Designing a minibinder against a cyclic nucleotide-binding domain

How can a small helical protein cover a patch of oily side chains while accommodating the charged groups around it? That is the problem posed by this site on a cyclic nucleotide-binding domain-containing protein from Desulfovibrio aminophilus.

The target sequence: MVESDYLGEDAETLGKLSKLPIFNLLDGPRVSKVVGFCKIRRYDQGETLILEGDTDRALFILLSGSVRVLKKKKKICDLQRFGDVFGEVNLVDGHGRSATVRANSAVLCLVVDAARLETLSSDDVVFFHALMYRALAEILSRKLRETSDDVASLKANHFFC

The starting design, a three-helix minibinder of 63 residues: SEKKKLIDIGLNVMVIMGRAANGYYSEEEVERRFEKLMKKASPETREILEPYRKHILELIKQQ

Folding the sequences together gives this model.
């Protein structure tokens, strides 16, 4: 696994970041503030991104490649779509990662590390929430107009725990 | 400690948002997962987030 700050990335990688649906609805200064606490990670095929039981707290967003989600060594799903999100943080104290995530190919991810976010002031953390909730409201407004949700919802219920 | 809990909730909101943005979640699924997440939040965290929760639910109902 190779990790870098987004500021040191090439134009192609930065171009992918700007197209992420999760960031597409935020203005430039707000996106820059959030992305400043993110890292880019590159994995080779077969590498483990998340190990079940680990206590790390980071969210992953798929920029390229394919990953496999496993629970108790059983395959749950593959994720291969640009902007696919994984690595839900367990809210119960003392509980670790609920699944293993392994690279099926060369993988490029954006990583949002909770430990990095903890270096922010409390006011900046509240501002981070305001940005995320506004983006969620905008996504929901667009999605309701498109009317394609039932099939996607069934698939999500099957493989996201 | 309260800042850590607020951050963890925010990351889980990003999961809901990212999956909704990629077409995995219907409106009903987003609402259900968001409400389940808010119930897991501490009373202090819920108080801070309540104005945002109300705003999201109002936007969902207007659709």
């Amino acid at each position: 696994m190779v990790e870098s700050d987004y500021l040191g990335e090439d134009a192609e990688t930065l171009g992918k970041l700007s197209k992420l649906p999760i960031f597409n609805l935020l203005d430039g200064p707000r996106v820059s503030k959030v992305v400043g606490f993110c890292k880019i990670r590159r994995y080779d095929q077969g590498e483990t991104l998340i190990l079940e039981g680990d206590t790390d707290r980071a969210l992953f967003i798929l920029l390229s490649g394919s990953v496999r989600v496993l629970k108790k060594k059983k395959k749950i799903c593959d994720l291969q779509r640009f902007g696919d999100v994984f690595g839900e943080v367990n809210l119960v104290d003392g509980h670790g990662r609920s699944a293993t995530v392994r690279a099926n190919s060369a993988v490029l991810c954006l990583v949002v590390d909770a430990a990095r976010l903890e270096t922010l002031s409390s006011d900046d953390v509240v501002f981070f929430h305001a940005l995320m909730y506004r983006a969620l409201a905008e996504i929901l407004s667009r999605k309701l107009r498109e009317t394609s949700d039932d099939v996607a919802s069934l698939k999500a219920n099957h493989f996201f725990c | 400690s309260e800042k850590k809990k607020l951050i963890d909730i925010g990351l889980n909101v990003m999961v809901i948002m990212g999956r909704a943005a990629n077409g995995y979640y219907s409106e009903e699924e987003v609402e259900r997962r968001f409400e389940k997440l808010m119930k897991k939040a501490s009373p202090e965290t819920r108080e801070i987030l309540e104005p945002y929760r109300k705003h999201i639910l109002e936007l969902i109902k207007q659709q």

All structures and outcomes here are computed predictions, untested by experiment. Each variant is made from, and compared with, the best design so far, called the incumbent. Mutations always refer to the binder.

1. Would Arg32Glu disrupt binding to the target? Prediction: No, binding looks undisturbed. This helix 2 position makes no lasting target contact with either side chain, which probably explains why reversing its charge matters so little. The starting design remains the incumbent.

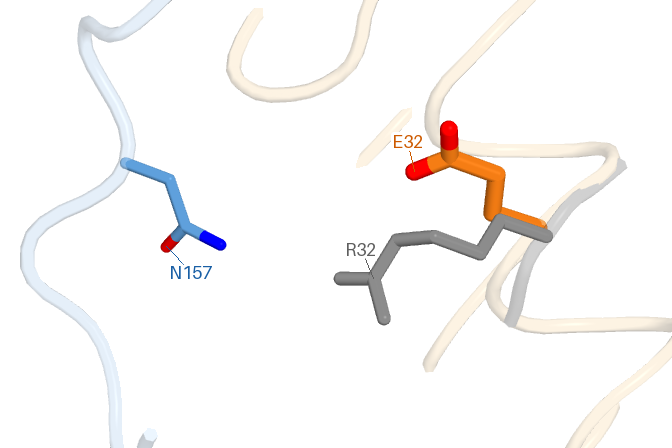
Arg32Glu near target Asn157, with the old side chain gray, the new one orange and target residues blue. Only one of the repeated predictions is pictured each time, with dashes for its possible hydrogen bonds; the text follows the consensus of the predictions, so the two can differ.

2. Does Leu37Trp help or harm binding? Prediction: Neither, really. The helix 2 leucine only grazes target Leu91, so there seems little to lose. The tryptophan finds no steady partner, and the binder adopts a different pose. The mutation is not kept.

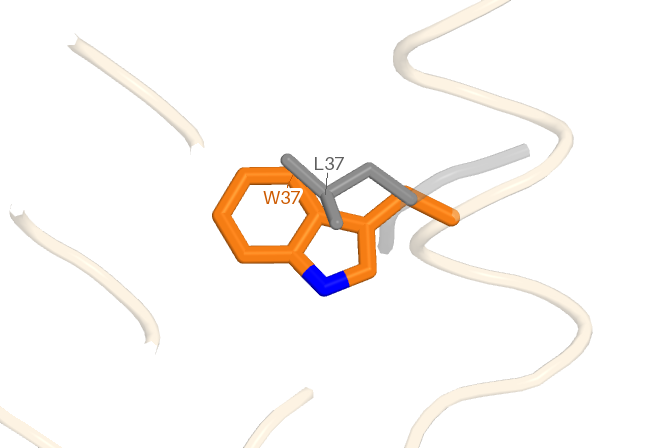
Leu37Trp, with the old binder overlaid on the new pose and no target residue close enough to draw.

3. Is Asn22Phe affinity-enhancing, affinity-reducing or neutral? Prediction: Strongly affinity-reducing. At the end of helix 1, the asparagine hydrogen-bonds to target Asp84 and the backbone of target Phe82. A phenyl ring can make neither bond and needs more room, which may be why the variant has no reliable bound position. The incumbent stays.

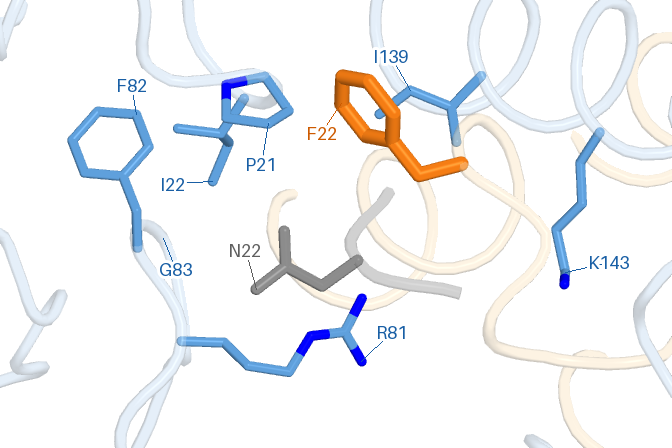
Asn22Phe overlaid on the earlier pose, near target Arg81, Phe82 and Gly83.

4. Would Arg19Lys + Glu27Gln + Arg33Glu disrupt binding? Prediction: No, binding looks about the same, although the pose differs. In helix 1, binder Arg19 forms a salt bridge with target Glu88, whereas its replacement merely brushes the target's own Lys19. In helix 2, position 27 leaves target Leu144, and position 33 loses its faint contacts. The new pose may compensate, but the incumbent is retained.

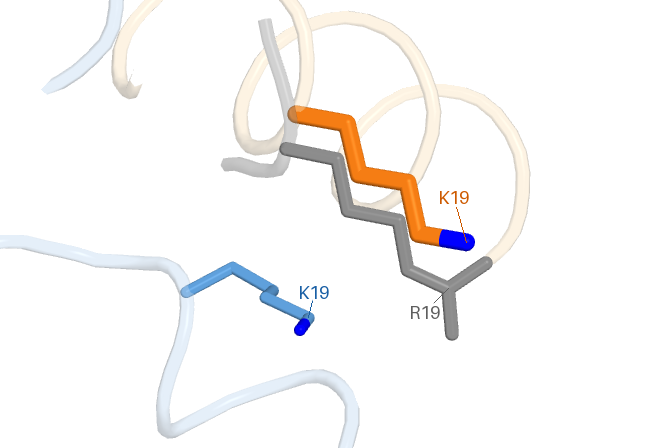
Arg19Lys beside target Lys19, with the old binder overlaid on the new pose.

5. Put plainly, does Tyr52Phe help or harm binding? Prediction: It harms binding severely. The helix 3 tyrosine rests against target Ala130 and Tyr133, and without its hydroxyl no convincing complex emerges. No hydrogen bond to the target is seen for that group, so the contacts leave the loss unexplained. The variant is discarded.

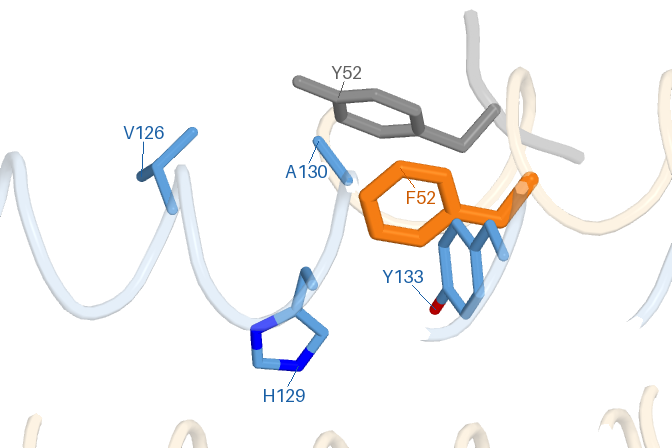
Tyr52Phe overlaid on the earlier pose, near target Val126, His129, Ala130 and Tyr133.

6. Does Arg19Phe count as affinity-enhancing, affinity-reducing or neutral? Prediction: Sharply affinity-reducing. The arginine pairs with target Glu88 and lies against target Phe160, while the variant cannot be placed with confidence. Since variant 4 tolerates lysine without that salt bridge, the trouble may be a rigid, oily ring replacing a flexible, charged chain. Arginine stays.

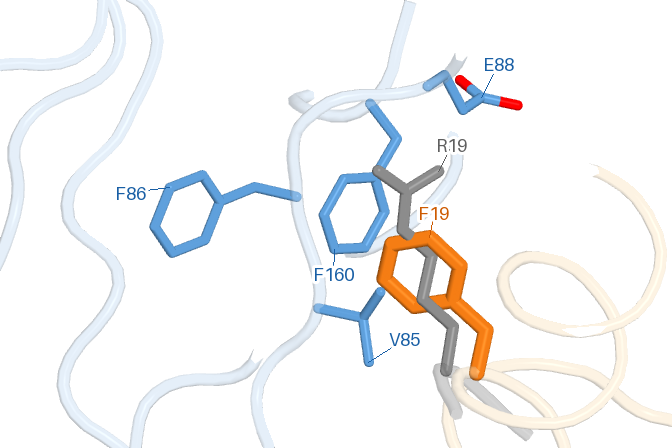
Arg19Phe overlaid on the earlier pose, near target Val85, Phe86, Glu88 and Phe160.

7. Would Lys4Glu + Asn12Phe + Met17Ile disrupt binding? Prediction: Yes, badly, leaving no dependable pose. Along helix 1, glutamate might relieve repulsion from target Arg57, but phenylalanine cannot reproduce the asparagine's hydrogen bond to the backbone of target Val89. Isoleucine adds a branch where methionine fits among target Ile22, Met132 and Leu136. No single mutation can be blamed, and all are dropped.

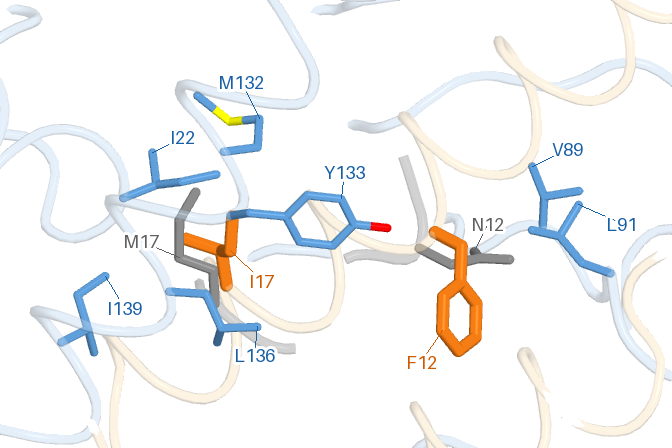
Met17Ile and Asn12Phe, with target residues including Val89, Leu91, Met132 and Leu136.

8. Does Ala21Leu + Tyr25Val + Arg33His help or harm binding? Prediction: It harms binding greatly. In the incumbent, the helix 1 alanine sits against target Pro21 and Ile139, and the loop tyrosine covers target Ala156 and Phe160, which the arginine skims. The variant has no trustworthy pose. Crowding or lost aromatic packing could contribute, but the effects cannot be separated. The incumbent holds.

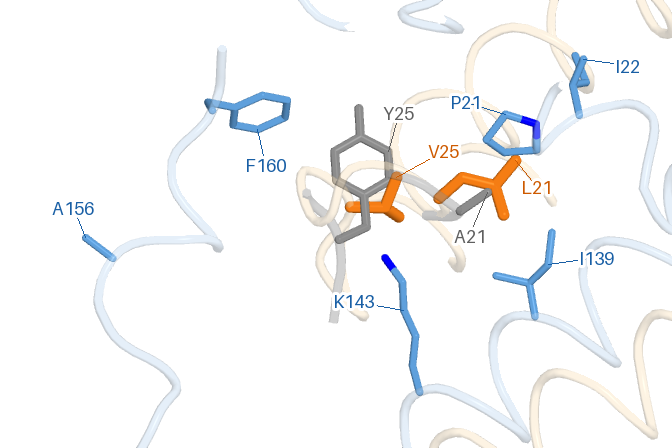
Ala21Leu and Tyr25Val, with target residues including Pro21, Ile139, Ala156 and Phe160.

9. Is Arg33Lys affinity-enhancing, affinity-reducing or neutral? Prediction: Neutral. Glancing contacts with target Ala156 and Phe160 give way to an equally light one with Asn157. With the positive charge preserved, the interface apparently notices little. Nothing is carried forward.

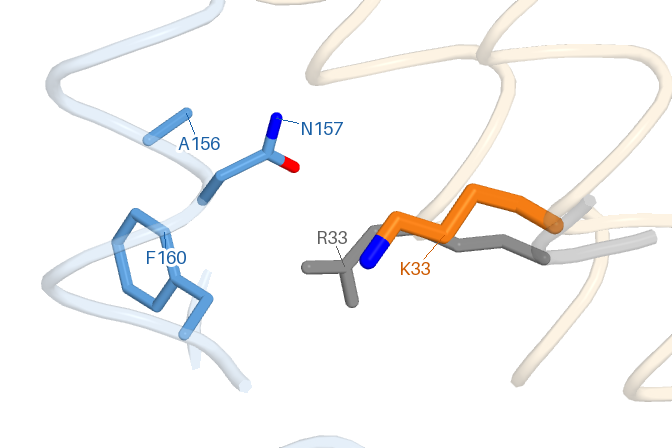
Arg33Lys beside target Ala156, Asn157 and Phe160.

10. Would Met17Leu disrupt binding? Prediction: No, it enhances binding. Leucine keeps the methionine's contacts with target Ile22, Met132, Ala135 and Leu136, and trades Ile139 for Leu25. Elsewhere, binder Lys40 eases away from target Leu91. A less flexible hydrophobic side chain may pay a smaller price for settling into this oily patch. This variant becomes the incumbent.

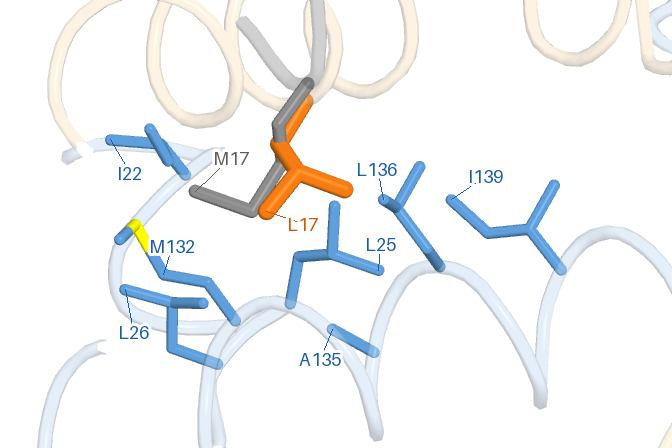
Met17Leu among target residues including Ile22, Leu25, Met132 and Leu136.

11. In plain terms, does Leu59Glu help or harm binding? Prediction: It does major harm. The helix 3 leucine leans on target Ala137, whose methyl group offers nothing to a carboxylate. The cost of taking a charge out of water plausibly explains why the variant finds no credible pose. Leucine stays.

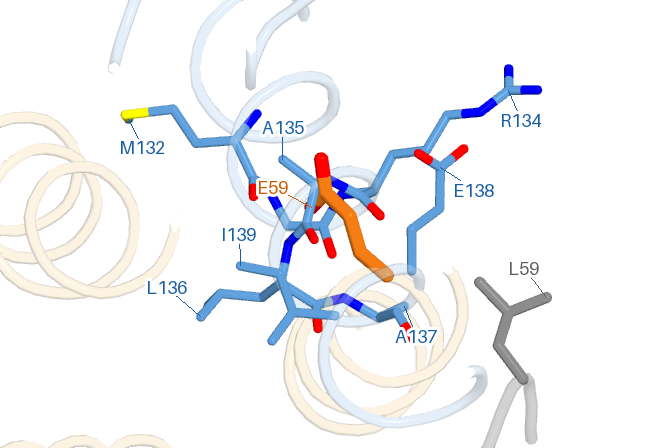
Leu59Glu overlaid on the earlier pose, beside the target stretch from Met132 to Ile139.

12. Should Ile60Leu be classed as affinity-enhancing, affinity-reducing or neutral? Prediction: Neutral. Both isomers reach from helix 3 to target Leu140, suggesting that either shape serves. Binder Arg33 loses a hydrogen bond to target Asn157 at no evident cost. The incumbent is unchanged.

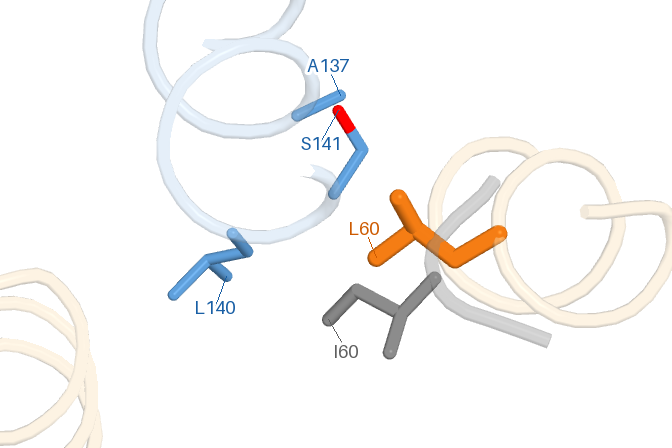
Ile60Leu beside target Ala137, Leu140 and Ser141.

13. Would Leu11Phe + Lys40Val + Tyr52Ala disrupt binding? Prediction: No, it enhances binding, and the pose shifts. In helix 1, phenylalanine keeps target Val112, Ala114 and Leu117, gives up Val89, and adds Ala58, Leu59 and His129. The helix 2 valine settles against target Leu91, which lysine only brushes. Alanine retains target Tyr133 but loses Val126 and Ala130. Fuller packing by the ring is a plausible cause, though no mutation is tested alone. All three enter the incumbent.

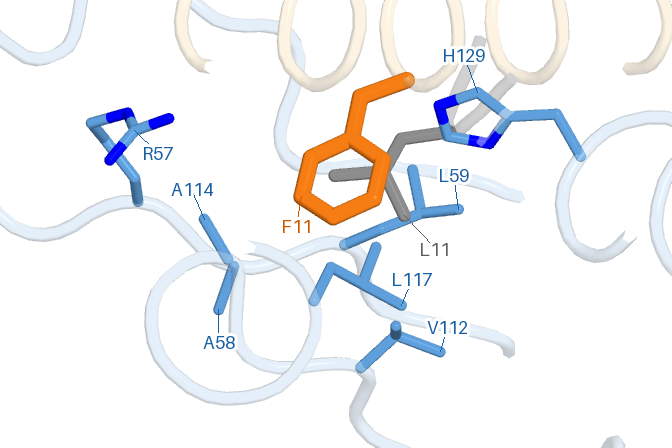
Leu11Phe among target residues including Ala58, Leu59, Val112, Leu117 and His129.

14. Does Lys4Arg + Ala52Val + Gln63Tyr help or harm binding? Prediction: It harms binding. Arginine gains a salt bridge to target Glu118, but remains near the like charge of target Arg57 and loses a backbone hydrogen bond to it. Valine, like alanine, touches target Tyr133, and the binder's last residue stays marginal. These mixed changes identify no culprit, and none is kept.

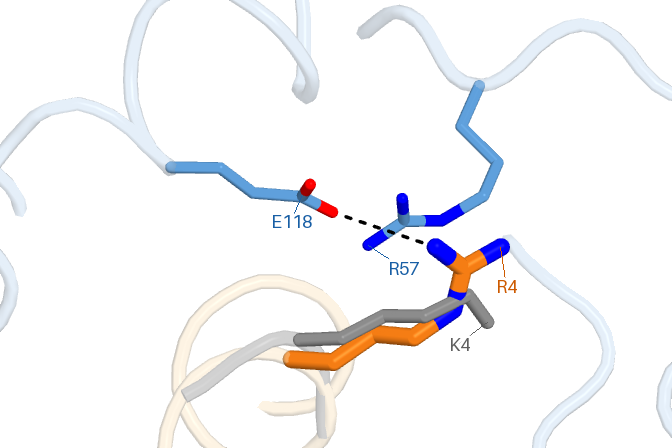
Lys4Arg beside target Arg57 and Glu118.

15. Is Leu6Met affinity-enhancing, affinity-reducing or neutral? Prediction: Affinity-reducing. Either helix 1 side chain meets target Ser122, Val125 and Val126, so the immediate partners do not explain the result. Small rearrangements may matter: binder Asp8 and Ile48 lose contact with target Leu91 and Val126, respectively, although binder Lys4 gains a salt bridge to target Asp93. Leucine stays.

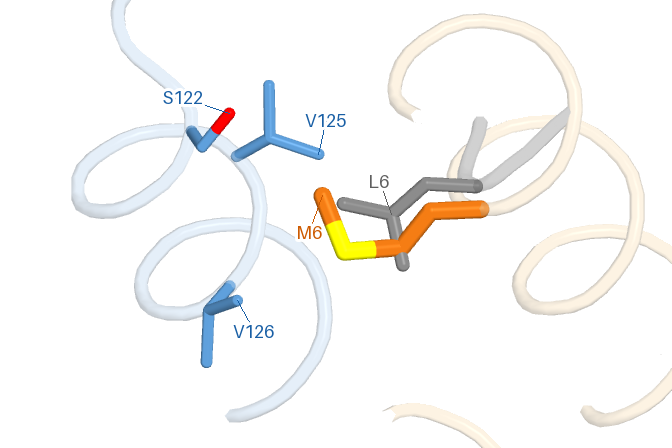
Leu6Met beside target Ser122, Val125 and Val126.

16. Would Leu37Phe disrupt binding? Prediction: Yes, severely. The ring contacts target Leu91 more fully than leucine does, but binder Ile7 and Phe11 both lose interactions with target His129. A local gain may thus unsettle helix 1. Size alone is an unlikely explanation, since the starting design tolerates tryptophan here in a different pose. The incumbent stands.

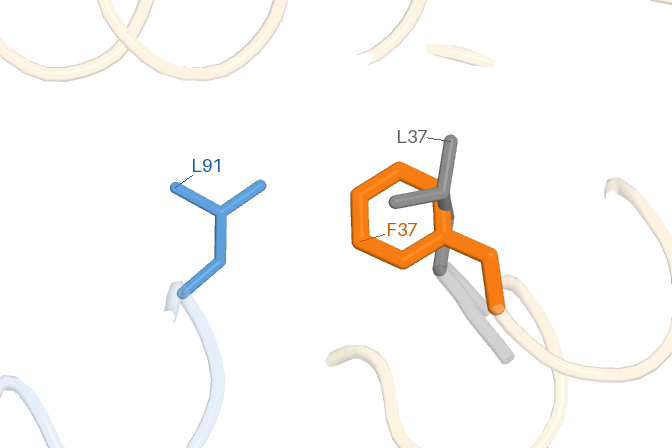
Leu37Phe beside target Leu91, with the old binder overlaid on the new pose.

17. Does Lys3Gln + Asp8Tyr + Phe11Tyr help or harm binding? Prediction: It harms binding greatly, and no reliable pose remains. In the incumbent's helix 1, lysine hydrogen-bonds to the target backbone at Glu118 and Leu120, and aspartate pairs with target Arg57. The variant removes both charges and adds a hydroxyl to a ring with mostly nonpolar neighbors. Any of these could be costly, and all are rejected.

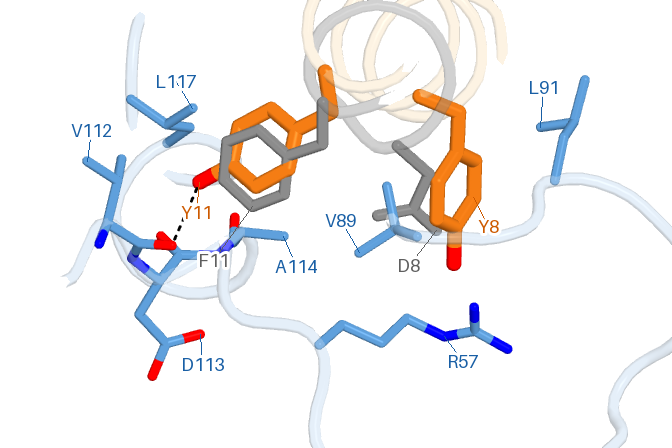
Phe11Tyr and Asp8Tyr, with target residues including Arg57, Val89, Val112 and Leu117.

18. Does Met14Ala + Val15Thr + Glu47Lys rate as affinity-enhancing, affinity-reducing or neutral? Prediction: Strongly affinity-reducing. The helix 1 methionine nestles among target Leu59, His129, Met132 and Leu136, a surface that alanine scarcely reaches. Threonine keeps the valine's contact with target Glu88 but loses Phe86. Position 47, in helix 3, has no steady partner either way. Lost hydrophobic packing is the likeliest cause, though it is not isolated. The incumbent stays.

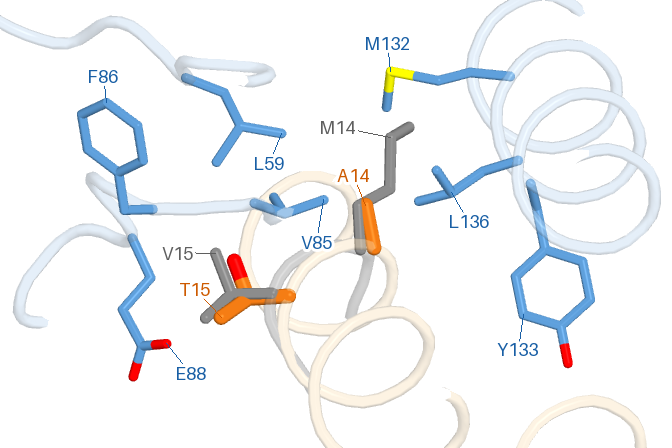
Met14Ala and Val15Thr, with target residues including Leu59, Phe86, Glu88 and Met132.

19. Would Ala21Leu alone disrupt binding? Prediction: No, it enhances binding. Both side chains touch target Leu140, which leucine presumably covers better. Binder Asn12 also gains packing against target Val89, while binder Ala52 leaves target Tyr133. In variant 8 this mutation comes with two others and starts from different target neighbors, and either difference could explain the contrast. This variant becomes the incumbent.

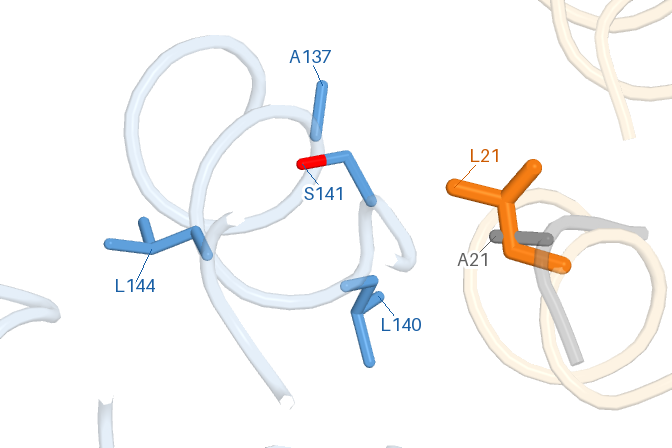
Ala21Leu beside target Ala137, Leu140, Ser141 and Leu144.

The best design overall carries Leu11Phe + Met17Leu + Ala21Leu + Lys40Val + Tyr52Ala. It is predicted to bind far better than the start, with a confidently modelled interface.

Its sequence: SEKKKLIDIGFNVMVILGRALNGYYSEEEVERRFEKLMKVASPETREILEPARKHILELIKQQ

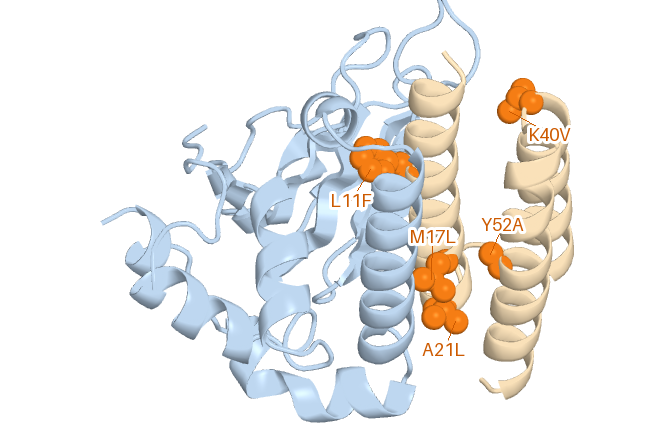
The final complex, with the target pale blue, the binder pale orange and the side chains that differ from the start as orange spheres.

The predictions favor a binder whose first helix presents a continuous hydrophobic face. Binder Leu6 and Ile7 meet the region around target Val125. Position 11 offers a nonpolar ring to target Leu59, Val112 and Leu117, while a long methionine at 14 and a valine at 15 extend the packing toward target Met132 and Phe86. Leucines at 17 and 21, the two improvements made singly, end up along the target helix from Tyr133 to Leu140.

The favored design surrounds this face with polar partners. Binder Lys3 and Asn12 hydrogen-bond to the target backbone, binder Asn22 hydrogen-bonds to target Asp84, and binder Asp8 and Arg33 form salt bridges with target Arg57 and Glu88, respectively.

The predictions disfavor phenylalanine at binder positions 19, 22, 37 and 52, methionine at 6 and glutamate at 59, each in the design where it is tried. Less certainly, they warn against reducing the hydrophobic surface at 14 and 15. Because the modelled pose can move, judge each side chain by its current neighbors and by the contacts it costs elsewhere.